Editing a minibinder against an RNA 2',3'-cyclic phosphodiesterase

The binder covers a mixed surface of strands, loops and short helical stretches on the RNA 2',3'-cyclic phosphodiesterase from Janthinobacterium, where arginines and lysines lie among aromatic, aliphatic and polar side chains. The binder has 67 residues and three helices. All structures and binding effects here are computed rather than measured, and may be mistaken.

Target sequence: MSPDTHCPRLFYALWPDAATRAALAAWQARLQGKPVRVDKLHLTLAFLGQRPASDLPALLAILAQLPARPMPLLFDHASHFTQLALAWAALAQPSPALLDLRAACMRSLAQQGLAPRFEHDRFTPHVTLARQAPPPASQDFAPIAWQADELVLVESLKSSGDYRIVASRKLT

Starting binder: SKEDEELKKELTKKLRKIFSDPDTTLIGAMEYLKFYLEDHYDEEVVRKLGDEIEDLAIEVYKKEHGL

This is the structural model for those sequences.
Amino acid sequence: MSPDTHCPRLFYALWPDAATRAALAAWQARLQGKPVRVDKLHLTLAFLGQRPASDLPALLAILAQLPARPMPLLFDHASHFTQLALAWAALAQPSPALLDLRAACMRSLAQQGLAPRFEHDRFTPHVTLARQAPPPASQDFAPIAWQADELVLVESLKSSGDYRIVASRKLT
Amino acid sequence: SKEDEELKKELTKKLRKIFSDPDTTLIGAMEYLKFYLEDHYDEEVVRKLGDEIEDLAIEVYKKEHGL
């Protein structure tokens, strides 16, 4: 028994492969602000917040059972929210498969009594690239075609801000 | 403490401004708060208030959106 059991801060995400990370890093080099570390780049599927460790078995089961297949995602521009000073990679168009996966994830969480406290939040798929960022100076970015095929449950470590992959599922 | 309450008041002001933009999501605001605390405060403050900022962000979000 571990006396150091914590309430991990968790989220589900699609996890970019090395080639996609390199392509996103090339976008980061064209942005101002403070870049997100390349090893932290991700597309959040569902933010779960802090959860008692006793929730982990159900969260892992959901990860394993979500009806998900590899999906093509195309990033073609950088978006910016002035009030947040965040620049992020935006999708060229809605991805029905991604929206369906998000909806399935939220339904599975609700069925297990694990729904996020504010489950009605608008879902805007994105990869955050830089903080403390002004609007992008241009939109001359090479599009990134990402065949997303890795779904993860991630812990955001409170003190360091580092991410720890709790579990990974390769989509096939 | 008084220091914690003052920080929460400051964060509340930031959140109200942030949510005045109808395109801002709760998840985006949480991401912003995480970066803000990491960039401006030491590990003890980030850890101490990390649990509370979720509650604060959700409360302000609901109020600003009439929920």

Each mutant is built on the best design so far, called the baseline, and compared with it.

Mutant 1. Swapped into the baseline, K17N and A29W are predicted to impair binding. In helix 1, Lys17 packs against the target's Gln83, which the shorter asparagine only grazes. In helix 2, Trp29 rests on the target's Leu84, which alanine hardly reached. The added bulk may fail to repay the lost packing, though neither edit is tested alone. Both are dropped.

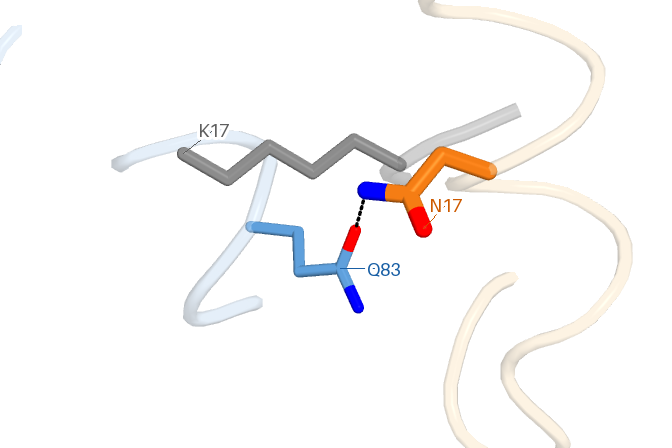
K17N beside the target's Gln83, with the old side chain in gray, the new one in orange and target residues in blue. Here and below, any dashes link polar atoms that lie close in one sampled model; the discussion ignores those that don't recur across predictions.

Mutant 2. D39I may render the binder far less potent than the baseline. Asp39, in helix 2, forms a salt bridge with the target's Arg131 and a hydrogen bond with Gln132. Isoleucine can make neither, which probably explains why no reliable binding pose emerges. Asp39 stays.

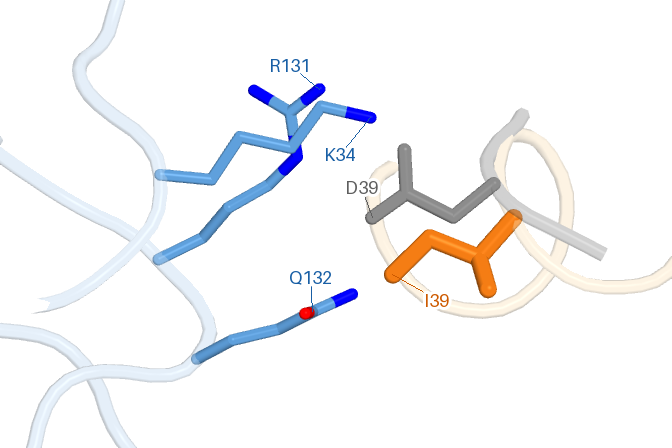
D39I, laid onto the baseline's pose, with the target's Lys34, Arg131 and Gln132.

Mutant 3. In silico, the E31A and D51E mutant's affinity declines sharply, and its placement becomes uncertain. Alanine cannot replace the hydrogen bonds from Glu31, in helix 2, to the target's His126 and Thr128. In helix 3, glutamate keeps Asp51's charge but may be too long for its contacts with the target's Gln50 and Lys158. Either edit could be responsible, and neither is kept.

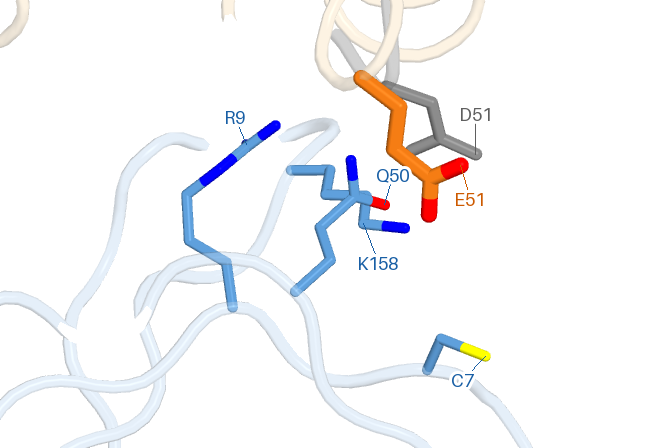
D51E, overlaid on the baseline's pose, with the target's Arg9, Gln50 and Lys158.

Mutant 4. Together, D39S and E43L greatly weaken predicted binding, leaving no dependable pose. Glu43, in helix 3, only brushes the target's Ser159, so losing Asp39 is the likelier cause. Serine is polar but, like isoleucine, offers the target's Arg131 no negative charge. The baseline stands.

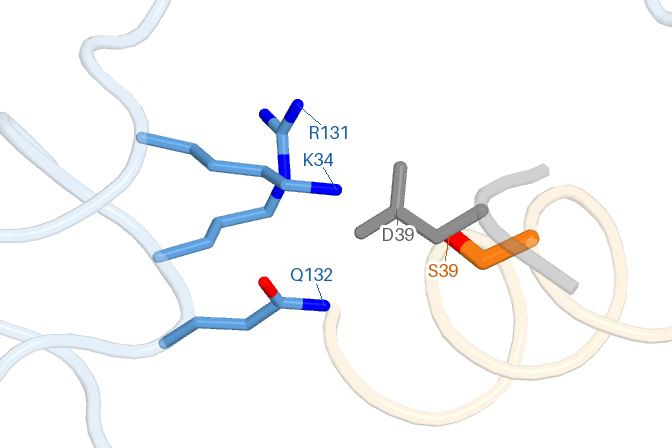
D39S with the target's Lys34, Arg131 and Gln132.

Mutant 5. E31Y with K34R is expected to make the binder much less potent, and the complex cannot be modelled with confidence. Tyrosine may be too bulky for Glu31's place against the target's His126 and Thr128. Arginine preserves the positive charge that the binder's Lys34 holds close to the target's Lys40. Both edits are discarded.

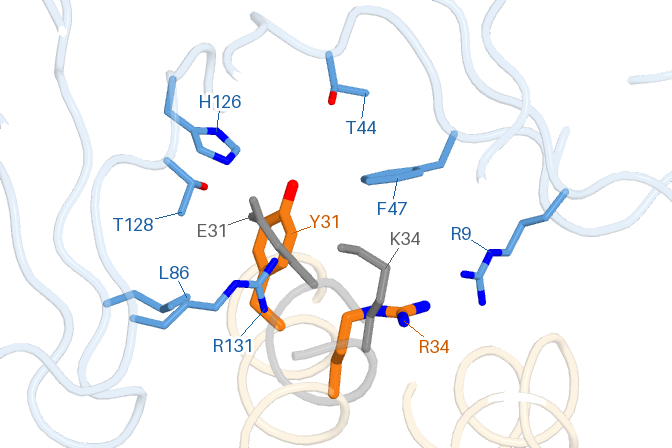
E31Y and K34R with target residues including Arg9, His126, Thr128 and Arg131.

Mutant 6. With E31L and E54L, computed affinity falls steeply and no convincing pose remains. Glu54, in helix 3, pairs with the target's Arg9 and hydrogen-bonds to the backbone of Gln50. Leucines can supply neither these bonds nor those of Glu31, so two polar anchors probably go at once. Both glutamates stay.

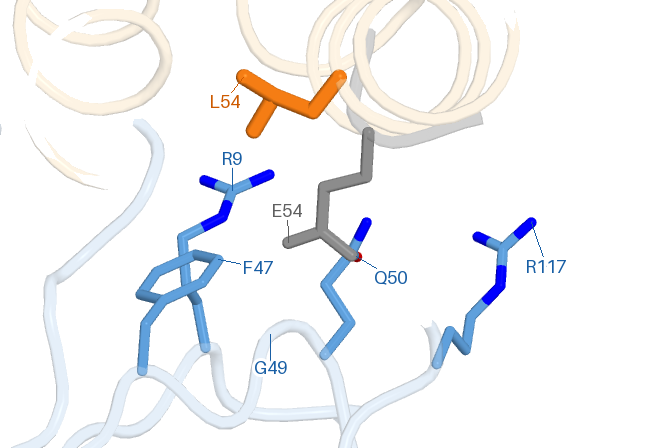
E54L, placed on the baseline's pose, with the target's Arg9, Phe47, Gln50 and Arg117.

Mutant 7. Introducing E31A and V46L severely impairs predicted binding, again without a trustworthy pose. Val46, in helix 3, has only marginal contact with the target's Lys158. Suspicion therefore falls on the loss of Glu31's hydrogen bonds, although the edits are not separated. Neither is retained.

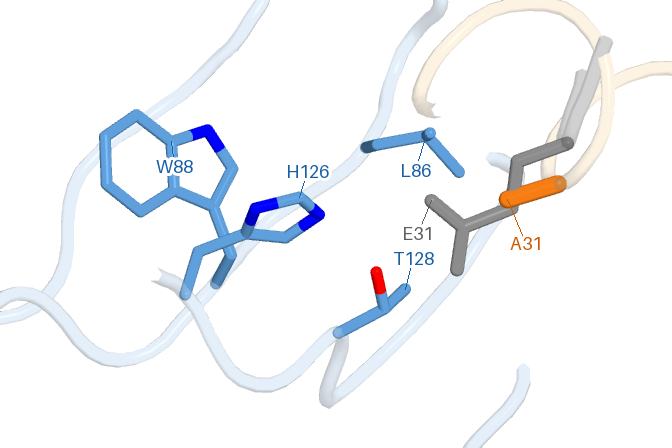
E31A with the target's Leu86, Trp88, His126 and Thr128.

Mutant 8. G28A and R47D may make the binder more potent than the baseline. Gly28, in helix 2, scarcely meets the target, whereas alanine packs against its Phe81 and generally suits a helix better. In helix 3, Arg47 has no steady partner, but aspartate packs against the target's Lys158 and Ser159 and hydrogen-bonds to the latter's backbone. A negative charge plausibly fits better beside that lysine. Both edits enter the baseline, with their shares of the gain unknown.

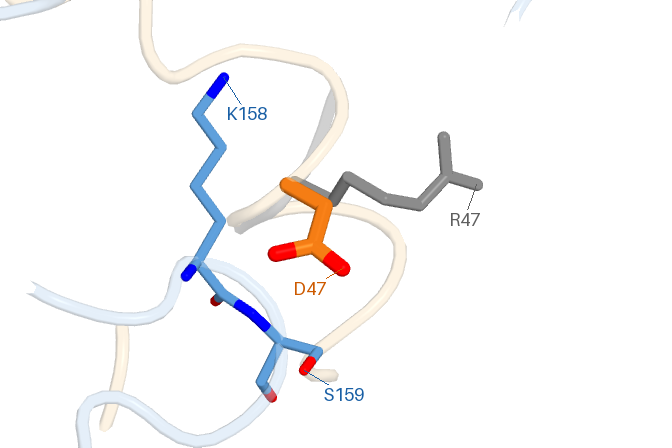
R47D with the target's Lys158 and Ser159.

Mutant 9. In silico, the G50I mutant's affinity improves over the baseline. Gly50, in helix 3, makes a backbone hydrogen bond to the target's Arg9. Isoleucine packs against that arginine instead, and the binder's Met30 gains contact with the target's Phe118. Filling the space left by glycine appears to be worth more than the bond, and the edit is carried forward.

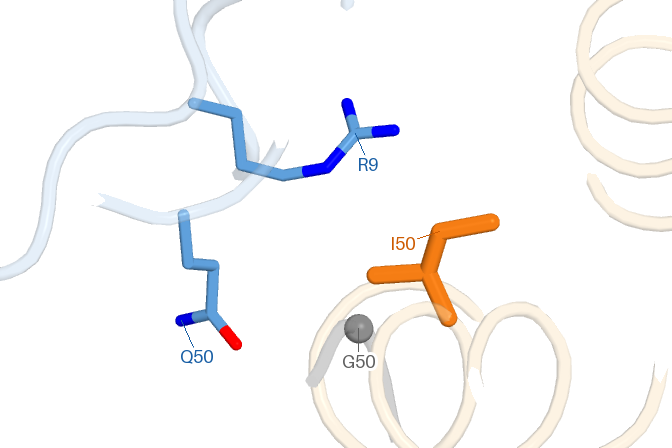
G50I with the target's Arg9 and Gln50.

Mutant 10. Placed in the baseline, E38S is predicted to damage binding badly, and no reliable pose is found. Glu38, in helix 2, merely skims the target's Gly161, so its contacts do not explain the result. Its negative charge may matter near this basic surface. Glu38 stays.

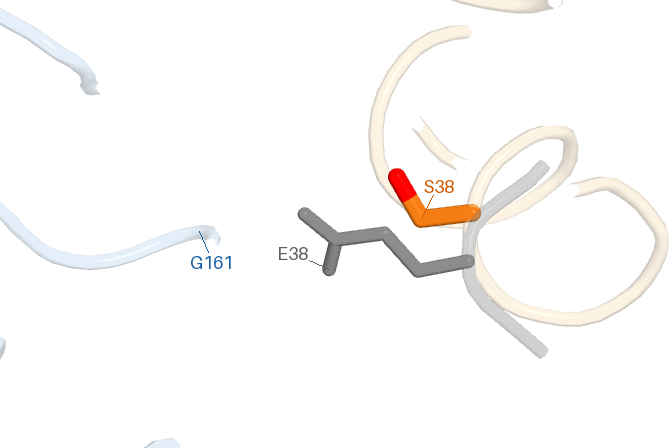
E38S with the target's Gly161.

Mutant 11. E31N plus I58G is expected to leave the binder far less potent, with its position on the target unresolved. Asparagine can form hydrogen bonds but may be too short to reach the target's His126 and Thr128. Glycine removes Ile58's packing against the target's Arg117 and Phe118 and could loosen helix 3. Neither edit is adopted.

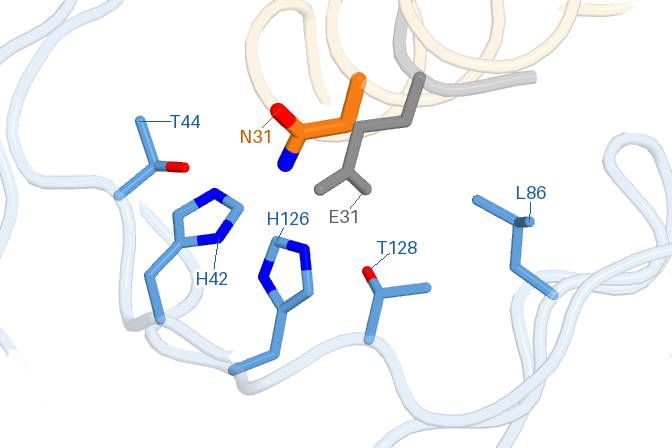
E31N with target residues including His42, His126 and Thr128.

Mutant 12. The K17L and F35K mutant's computed affinity declines relative to the baseline. Leu17 maintains the packing on the target's Gln83. Phe35, in helix 2, lies against the target's Val36, Leu86 and Arg131, and lysine trades that packing for a like charge near Arg131. Glu31 also loses its bond to the target's His126. F35K seems the more costly edit, and both are dropped.

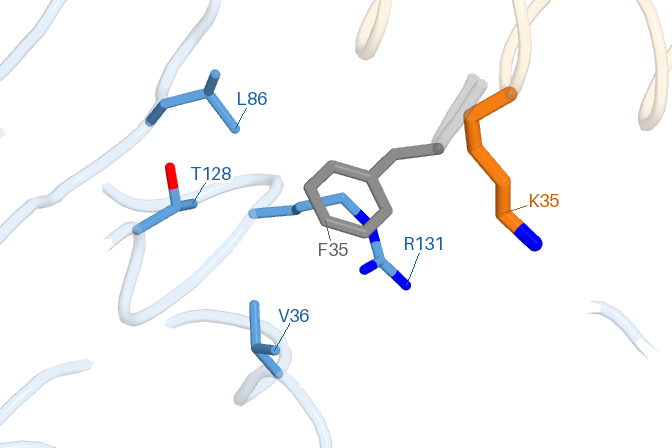
F35K with the target's Val36, Leu86, Thr128 and Arg131.

Mutant 13. Swapped in together, L26A and Y61F boost predicted binding. Ala26, at the start of helix 2, keeps leucine's contacts with the target's Phe118 and Asp121, including the backbone hydrogen bond to Asp121. In helix 3, Phe61 packs on both residues, where tyrosine made only glancing contacts. The binder's Thr24 and Ile27 gain contacts, while Asp55 loses its salt bridge to the target's Arg117. The smaller side chains may let the surfaces settle closer, and both join the baseline.

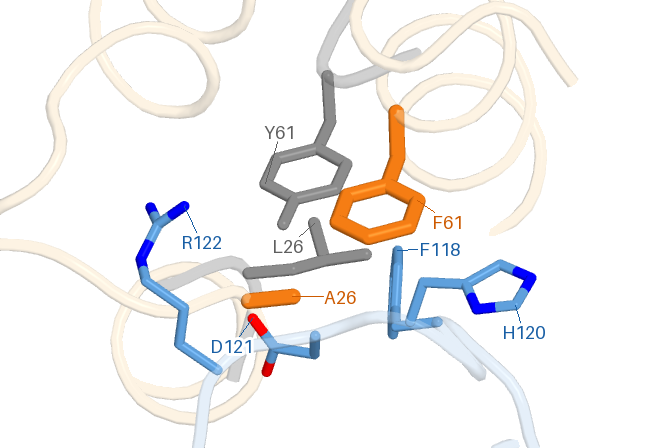
L26A and Y61F with the target's Phe118, His120, Asp121 and Arg122.

Mutant 14. K34D with I58V may render the binder more potent. Reversing the charge at binder position 34 replaces a likely repulsion from the target's Lys40 with a salt bridge to its Arg9. Val58 retains the packing on the target's Arg117 and Phe118, and the binder's Glu54 gains a salt bridge to Arg117, though a few other contacts lapse. Charge reversal is the more apparent explanation, but it is not isolated. Both edits are kept.

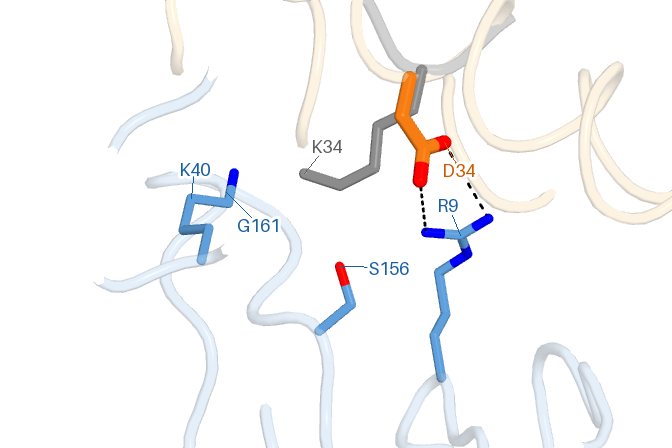
K34D with the target's Arg9, Lys40, Ser156 and Gly161.

Mutant 15. In silico, the M30D and V58I mutant's affinity drops far below the baseline. Met30, in helix 2, packs against the target's Phe47 and Phe118. Aspartate reaches only Phe47, and the binder's Ala26 loses its hold on the target's Asp121. Ile58 restores an earlier residue with the same partners, so the likelier problem is a charge pressed against an aromatic patch. The baseline is unchanged.

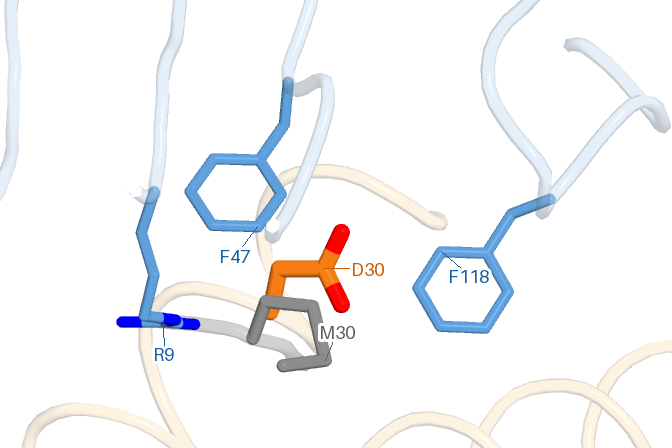
M30D with the target's Arg9, Phe47 and Phe118.

Mutant 16. Added to the baseline, P22Y does not appreciably alter predicted binding. This residue, in the loop between helices 1 and 2, hydrogen-bonds to the target's Arg122 through its backbone, which may be why either side chain serves. Pro22 stays.

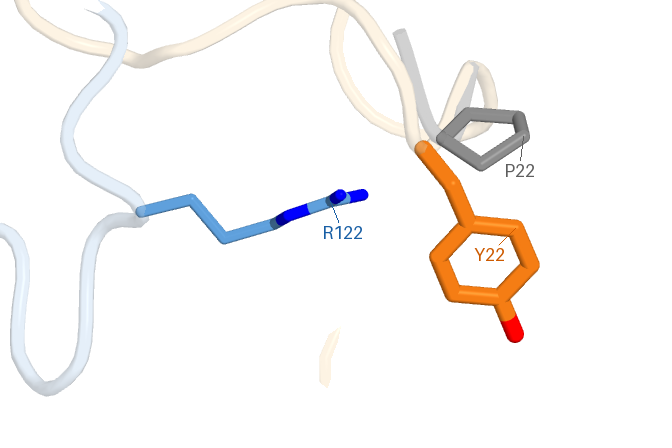
P22Y with the target's Arg122.

Mutant 17. E43D is expected to leave the binder about equally potent. Both acids pack against the target's Ser159. The binder's Asp47 regains a hydrogen bond to that serine's backbone, while Glu54 loses contact with the target's Phe47. Side-chain length seems to matter little here, and Glu43 remains.

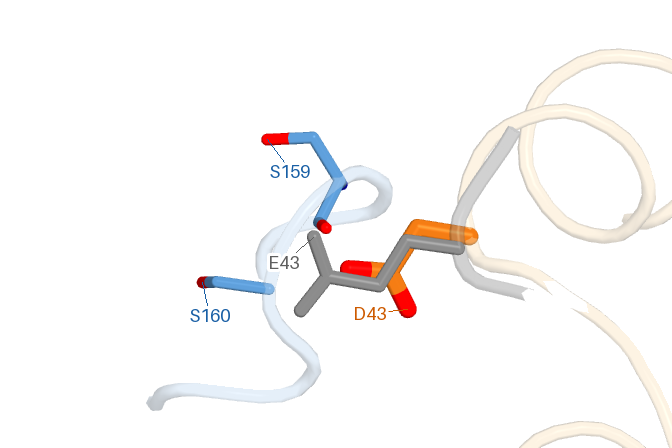
E43D with the target's Ser159 and Ser160.

Mutant 18. The K17R and E31Q mutant's computed affinity is on par with the baseline. Arg17 makes only slight contact with the target's Gln83, while Gln31 preserves both hydrogen bonds to His126 and Thr128. Glutamine shares glutamate's length, suggesting that reach and hydrogen bonding matter more here than charge. Neither edit is carried forward.

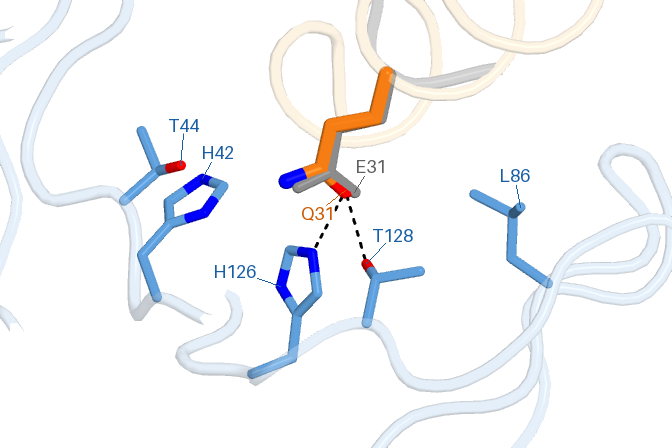
E31Q with target residues including Thr44, His126 and Thr128.

The best design is mutant 14, which carries L26A, G28A, K34D, R47D, G50I, I58V and Y61F. It is predicted to bind far better than the starting binder, with a confidently modelled interface.

Final binder: SKEDEELKKELTKKLRKIFSDPDTTAIAAMEYLDFYLEDHYDEEVVDKLIDEIEDLAVEVFKKEHGL

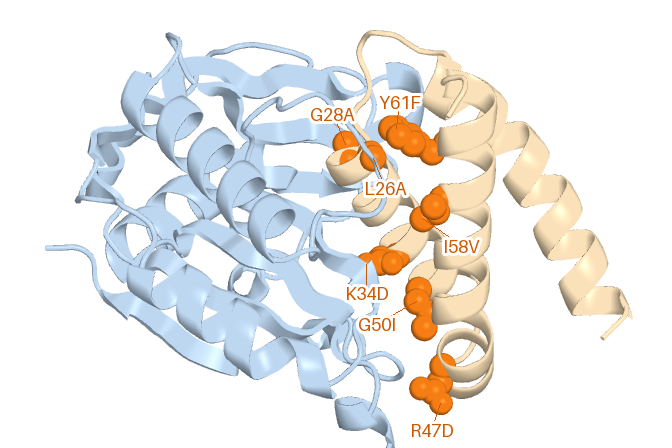
The final complex, with the target in pale blue, the binder in pale orange and side chains that differ from the start as orange spheres.

The predictions favor a binder that meets this target's positive charges with acids. In the final model, the binder's Asp39 pairs with the target's Lys34 and Arg131, Glu38 with Lys40, Asp34 with Arg9, Asp51 with Lys158, and Glu54 with Arg9 and Arg117. Single edits give the firmest evidence for Asp39 and Glu38. Binder position 31 appears to need glutamate or glutamine to reach the target's His126 and Thr128, although every edit there came with another.

Among these polar contacts, the predictions favor well-fitted nonpolar side chains: the binder's Met30 on the target's Phe47 and Phe118, Phe35 on Val36 and Leu86, Ile50 along Arg9, and Val58 and Phe61 on Phe118. Alanine suits binder positions 26 and 28, while positions 22 and 43 tolerate some change. The changes to avoid are removing the anchoring acids, placing positive charges beside the target's own, and putting charged residues where Met30 and Phe35 pack.